Student: Which surface does this nanobody cover? The target is an excisionase-family DNA binding domain protein from Caulobacter.

Target sequence: MTSKSDTPTSADRLAYRVREAAQVLAISRSRFYQLVAEGEIRVLKAGARTLVRHSELVAYLDRLEENAAAEHGMRPRRACRR

Starting nanobody: QVQLQESGGGLVQAGGSLRLSCAASGSISNIIFAGWYRQAPGKQRELVAAIDSGGDIDYANSVKGRFTISRDNAANTVYLQMNSLKPEDTAVYYCNVVRVLRSGDNEAYWGQGTQVTVSS

Modelled complex:
């Protein structure tokens, strides 16, 4: 009996584990944990799991872009999500 | 408020073992994860091991198979068993705990560090 396998769907991904979040940001896991400890990336506790929302990763990247522009004195800094 | 205190560091010969402990001075609610980091002179602080409240563990590749993180929830203590130590493990070791505040923000606690020196 062939089971109808669940084909992976292109679902909007809402959350990541730390390992996955670091991969998506193209940084080391060590760097990711440090960013959390420094308050640059907020993580969630979902029961016993550590999760990172997609929106938090986007917000972090937006802040990196804004900080690069701010080094030239051309753009105001965006408020950090904290 | 709550403070973290590392212990168990020291001088050891290559191939030896040490066990680090990290004790909290009080209760920390809503802990997400705890871990060990190390910083050698002239290098950036790097993750050694992290353990979340569900027991999921993440090790740096350089220590996998030699180091073991564990915790004792009753004692509010996190441990790092370090076996087969190498000179490149020489560093100040820090423990860290991250929790979630009622606001949804994270709060991090750091210990003051304990020196580990591995002689060749």
């Amino acid at each position: 009996m062939t089971s109808k396998s669940d084909t992976p769907t292109s679902a909007d991904r809402l959350a990541y584990r730390v390992r996955e979040a670091a991969q998506v940001l193209a940084i080391s896991r060590s760097r990711f944990y440090q960013l959390v400890a420094e308050g640059e990336i907020r993580v969630l506790k979902a029961g016993a799991r550590t999760l990172v929302r997609h929106s938090e990763l986007v917000a972090y990247l937006d802040r990196l872009e804004e900080n690069a522009a701010a080094e030239h004195g051309m753009r105001p800094r965006r408020a950090c999500r904290r | 408020q709550v403070q973290l205190q590392e212990s168990g560091g020291g001088l050891v010969q290559a191939g030896g073992s040490l066990r680090l402990s990290c004790a909290a001075s009080g209760s920390i609610s809503n802990i997400i994860f705890a871990g060990w980091y190390r910083q050698a002179p002239g290098k950036q602080r790097e993750l050694v091991a992290a353990i979340d409240s569900g027991g999921d563990i993440d090790y740096a590749n350089s220590v996998k198979g030699r180091f073991t993180i564990s915790r004792d929830n009753a004692a509010n203590t996190v441990y790092l068993q370090m076996n087969s130590l190498k000179p490149e493990d020489t560093a100040v070791y820090y423990c860290n705990v991250v929790r979630v505040l009622r606001s949804g923000d994270n709060e991090a606690y750091w210990g003051q560090g304990t020196q580990v020196t591995v002689s060749s």

Tutor: It covers a helical face bearing target Arg29, Tyr33 and Ala37, and the neighbouring strands and loops from Arg42 to Thr50. Every structure and binding outcome here comes from computation, not experiment. Numbering runs sequentially along each chain, without an antibody scheme.

Student: Binder Phe33 rests on target Tyr33 and Val36, and binder Asp58 pairs with target Arg29. Binder Ser53 and Asn106 hydrogen-bond to the target backbone at Ala48 and Val43. Could F33P/S53V/D58K/N106K give a tighter hold?

Tutor: No, a far looser predicted hold, with no reliable pose. Lysine facing arginine may repel, but four simultaneous edits obscure the cause.

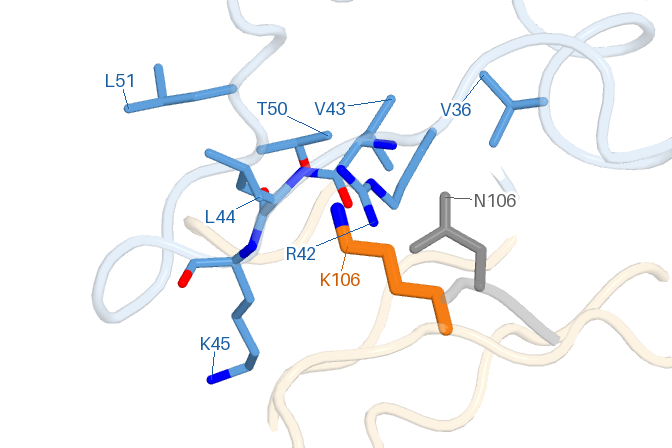
N106K overlaid on the parent pose near target Arg42 and Val43, with old side chains gray, new ones orange and target residues blue. Here and below, any dashes link polar atoms that lie close in one sampled model; the text counts only contacts that most of the models share.

Student: In CDR1, Ile31 grazes target Lys45, while Phe33 lies on target Tyr33 and Val36. With I31V/F33E, is binding tightened or loosened?

Tutor: Loosened, by the look of the prediction. Val31 gains a backbone hydrogen bond to target Lys45, and Glu33 keeps only target Tyr33. A charge may suit this hydrophobic patch poorly, though neither edit is isolated.

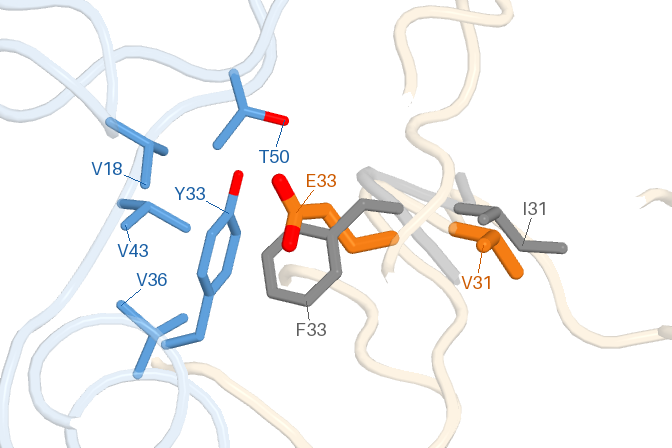
I31V/F33E, with target Tyr33, Val36 and Val43.

Student: Asp58, in CDR2, touches target Tyr33 and forms a salt bridge with target Arg29. Up, down, or flat: binding after D58Y?

Tutor: Up, as modelled. Tyr58 lies against target Arg29, Ser30 and Tyr33. Its broad ring probably offers more than the exposed salt bridge did. This mutant becomes the parent sequence.

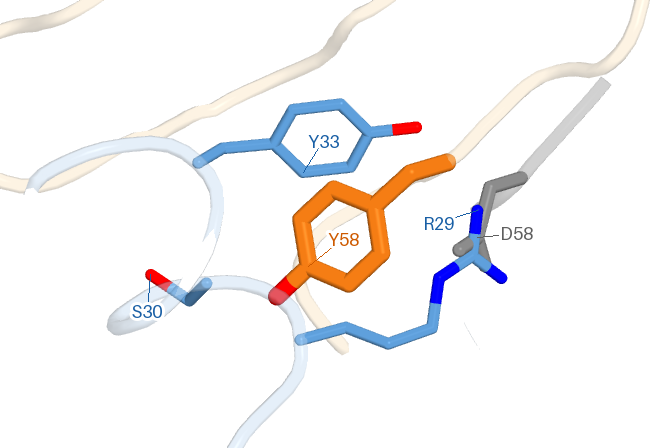
D58Y beside target Arg29, Ser30 and Tyr33.

Student: Binder Gly54 shares a backbone hydrogen bond with target Ala48, and binder Gly104 skims target Arg42. Is the G54Y/G104A mutant a stronger binder?

Tutor: No, it's predicted to be much weaker. Tyr54 contacts target Arg49 and Thr50 instead, and Ala104 makes only glancing contact. Binder Asn106 loses its hold on target Arg42 and Val43. Replacing the glycines may distort the loops.

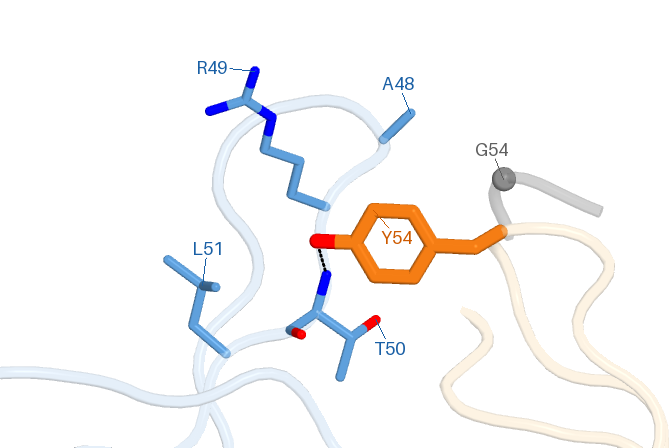
G54Y among target Ala48, Arg49 and Thr50.

Student: Binder Ile57 only brushes target Arg19 and Arg29. Is the interaction likely to be reinforced by I57T?

Tutor: No, it's computed to stay about as is. Thr57 still brushes target Arg29, so this side chain probably contributes little. The parent sequence stays.

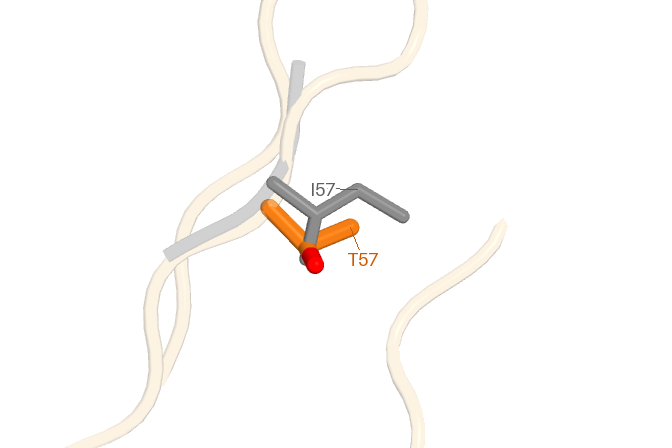
I57T, with no target residue near enough to draw.

Student: Binder Ile32 sits on target Val43 and Thr50. In CDR2, Asp56 pairs with target Arg19, Ile57 is peripheral, and Tyr58 covers target Arg29, Ser30 and Tyr33. Would I32N/D56W/I57W/Y58E make a stronger or weaker candidate?

Tutor: Far weaker, the prediction suggests. Asn32 shifts to target Lys45, and the tryptophans make little or no contact. Glu58 pairs with target Arg29 but gives up Ser30. Lost packing and the lost Arg19 bridge could both matter.

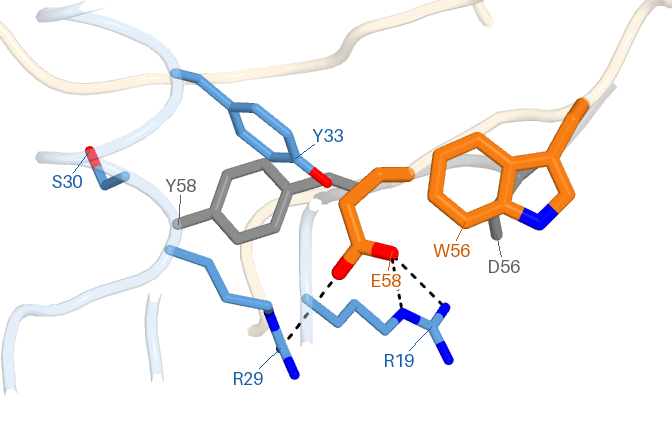
Y58E and D56W, with target Arg19, Arg29, Ser30 and Tyr33.

Student: Binder Asn30 grazes target Lys45, and Val100, in CDR3, grazes target Val43 and Lys45. Could N30Y/V100I tighten the hold?

Tutor: No, the modelled hold is much looser. Tyr30 remains marginal, while Ile100 settles against target Leu44 and Lys45. These contacts don't explain the drop.

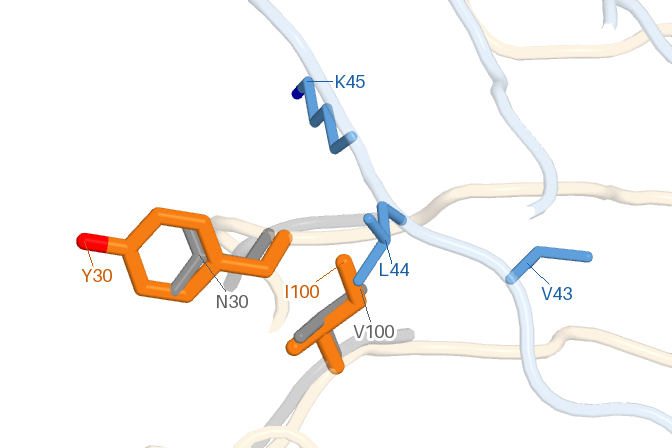
N30Y/V100I near target Val43, Leu44 and Lys45.

Student: Binder Asp56 has that salt bridge to target Arg19. With D56W alone, is binding tightened or loosened?

Tutor: Greatly loosened, going by the prediction. Trp56 lies on target Arg29, Ser30 and Tyr33, while binder Phe33, Tyr37 and Leu47 each lose a contact with that helix. The ring seems to shift the binder as well as removing a useful charge.

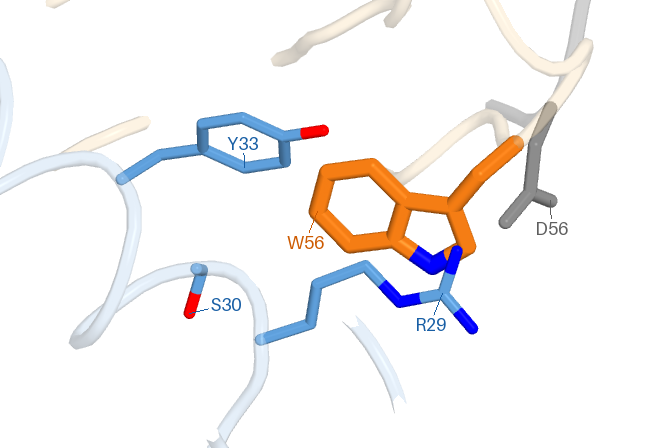
D56W by target Arg29, Ser30 and Tyr33, with the old binder overlaid on the new pose.

Student: Asn106, in CDR3, leans on target Arg42 and hydrogen-bonds to the backbone of target Val43. Up, down, or flat after N106Y?

Tutor: Sharply down in the prediction, and no dependable pose emerges. Asparagine's compact amide probably fits against that backbone in a way a bulky ring cannot.

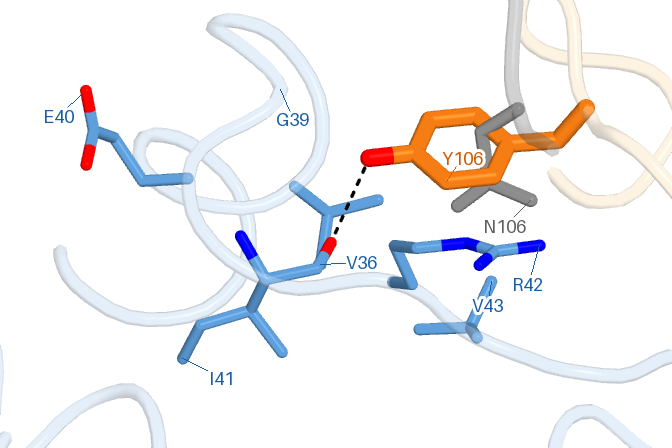
N106Y near target Ile41, Arg42 and Val43.

Student: Binder Asn96 lightly touches target Ala37. Is the N96S mutant a stronger binder?

Tutor: No, it's expected to be weaker. Ser96 makes the same light touch, so the contacts leave this unexplained.

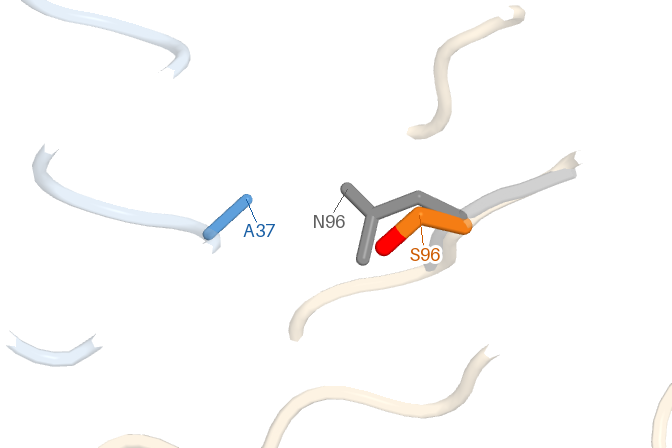
N96S near target Ala37, with the old binder overlaid on the new pose.

Student: Binder Asp52 skims target Thr50, and binder Asp56 pairs with target Arg19. Is D52Y/D56S likely to reinforce the interaction?

Tutor: No, it's predicted to be severely undermined, with the pose left uncertain. Removing two acids near target arginines may be costly, though the added bulk could also matter.

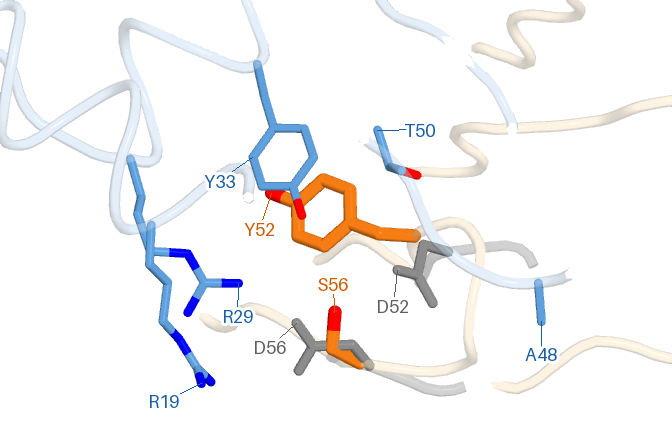
D52Y/D56S overlaid on the parent pose, with target Arg19, Arg29 and Thr50.

Student: Binder Asn30 just reaches target Lys45. Would N30I be a stronger or weaker candidate?

Tutor: Weaker, it seems from the modelling. Ile30 finds no lasting contact, although binder Ile32 and Val98 each gain one. A hydrophobic side chain may be wasted at this edge, but the cause is unclear.

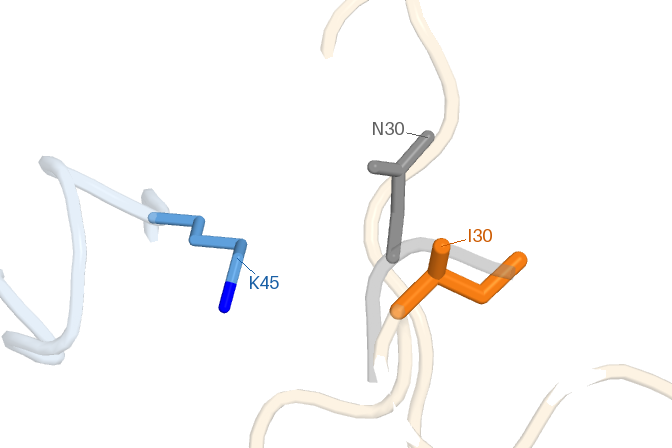
N30I, with target Lys45.

Student: Binder Asp56 bridges to target Arg19, and binder Asn96 grazes target Ala37. Could D56N/N96K give a tighter hold?

Tutor: No, a far looser computed hold, without a trustworthy pose. Asparagine keeps aspartate's shape but not its charge, which hints that the charge matters. Lys96 could be responsible too.

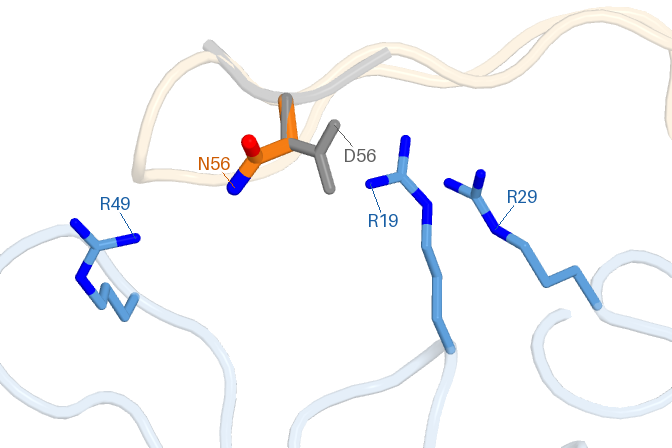
D56N overlaid on the parent pose, with target Arg19, Arg29 and Arg49.

Student: Binder Ile32 rests on target Val43 and Thr50, and binder Asp52 hardly reaches Thr50. With I32V/D52E, is binding tightened or loosened?

Tutor: Tightened, as predicted here. Val32 keeps both partners, adds target Lys45 and makes a backbone hydrogen bond to Thr50. Glu52 contacts target Val18 and Tyr33, hydrogen-bonding to the latter. A smaller hydrophobe may sit closer while a longer acid reaches farther, but their shares can't be separated. Both edits enter the parent sequence.

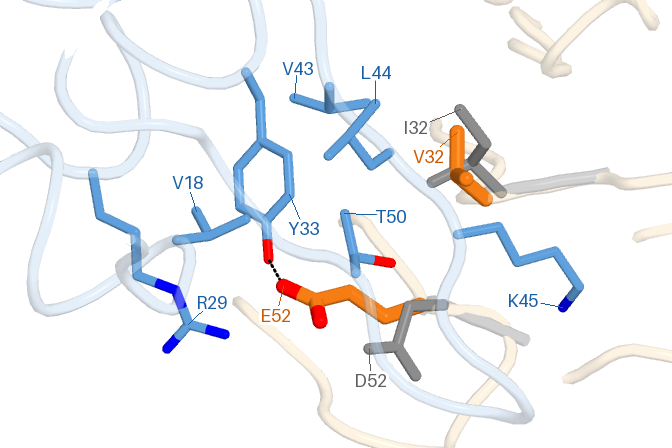
I32V/D52E among target Val18, Tyr33, Val43, Lys45 and Thr50.

Student: In CDR1, Asn30 skims target Lys45, and Ala34 has no consistent partner. Up, down, or flat after N30G/A34T?

Tutor: Flat, by prediction. Gly30 still skims target Lys45, and Thr34 finds no partner. Gains at binder Val98 and Val100 may offset losses at Ile31 and Val32. The parent sequence is unchanged.

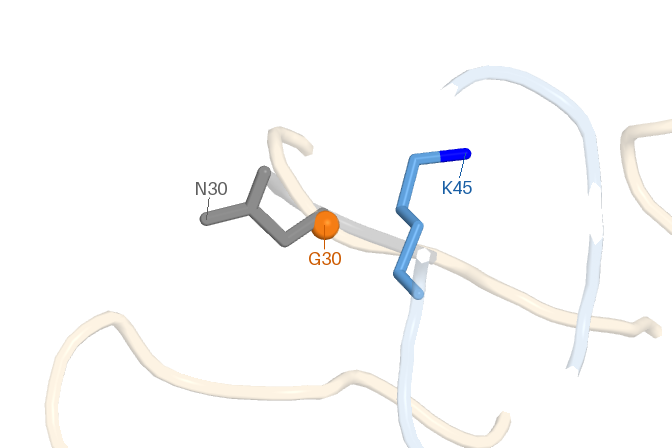
N30G near target Lys45.

Student: Besides those two marginal residues, binder Phe33 touches target Tyr33 and Val36, and binder Ala108 touches target Ala37. Is N30G/F33I/A34T/A108I a stronger binder?

Tutor: Yes, predicted stronger. Ile33 contacts target Tyr33 and Thr50, and Ile108 stays on target Ala37. Binder Val98 takes up target Val36, and framework Tyr37 hydrogen-bonds to the backbone of target Tyr33. Since N30G/A34T alone changes little, one or both isoleucines probably improve the hydrophobic fit. All four edits are kept.

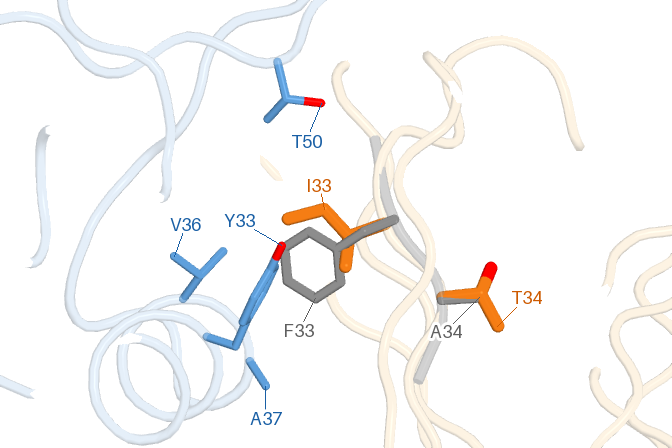
F33I and A34T, with target Tyr33, Val36, Ala37 and Thr50.

Student: Which design comes out best overall?

Tutor: That last mutant, carrying N30G/I32V/F33I/A34T/D52E/D58Y/A108I. Its predicted binding is far better than the start's, with a confidently modelled interface.

Final sequence: QVQLQESGGGLVQAGGSLRLSCAASGSISGIVITGWYRQAPGKQRELVAAIESGGDIYYANSVKGRFTISRDNAANTVYLQMNSLKPEDTAVYYCNVVRVLRSGDNEIYWGQGTQVTVSS

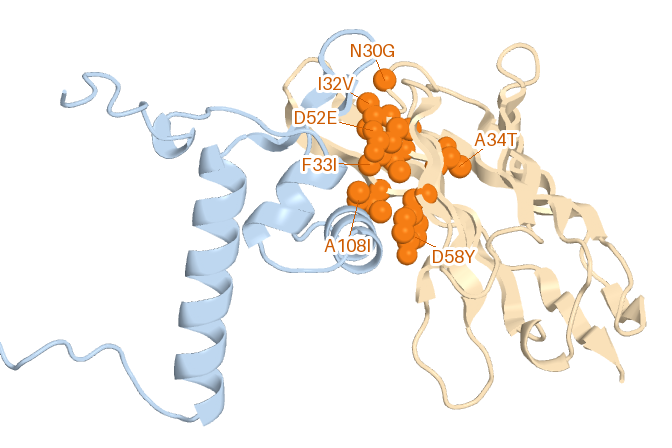
The final complex, target pale blue and binder pale orange, with side chains changed from the start as orange spheres.

Student: What does this target want from a binder?

Tutor: The predictions favor surrounding target Tyr33 with binder Ile33, Leu47, Ala50, Glu52 and Tyr58, with the aromatic at 58 supported by a single edit. They favor aliphatic side chains at binder 32 and 108, against target Lys45, Thr50 and Ala37, though these arrive in combinations.

They also favor keeping binder Asp56 facing target Arg19 and Arg29, Asn96 near target Ala37, and Ser53, Gly54 and Asn106 for hydrogen bonds to the target backbone. They disfavor bulky rings at binder 56 and 106 and isoleucine at 30, and, less certainly, a ring at 54, a charge at 33 or loss of the acid at 52.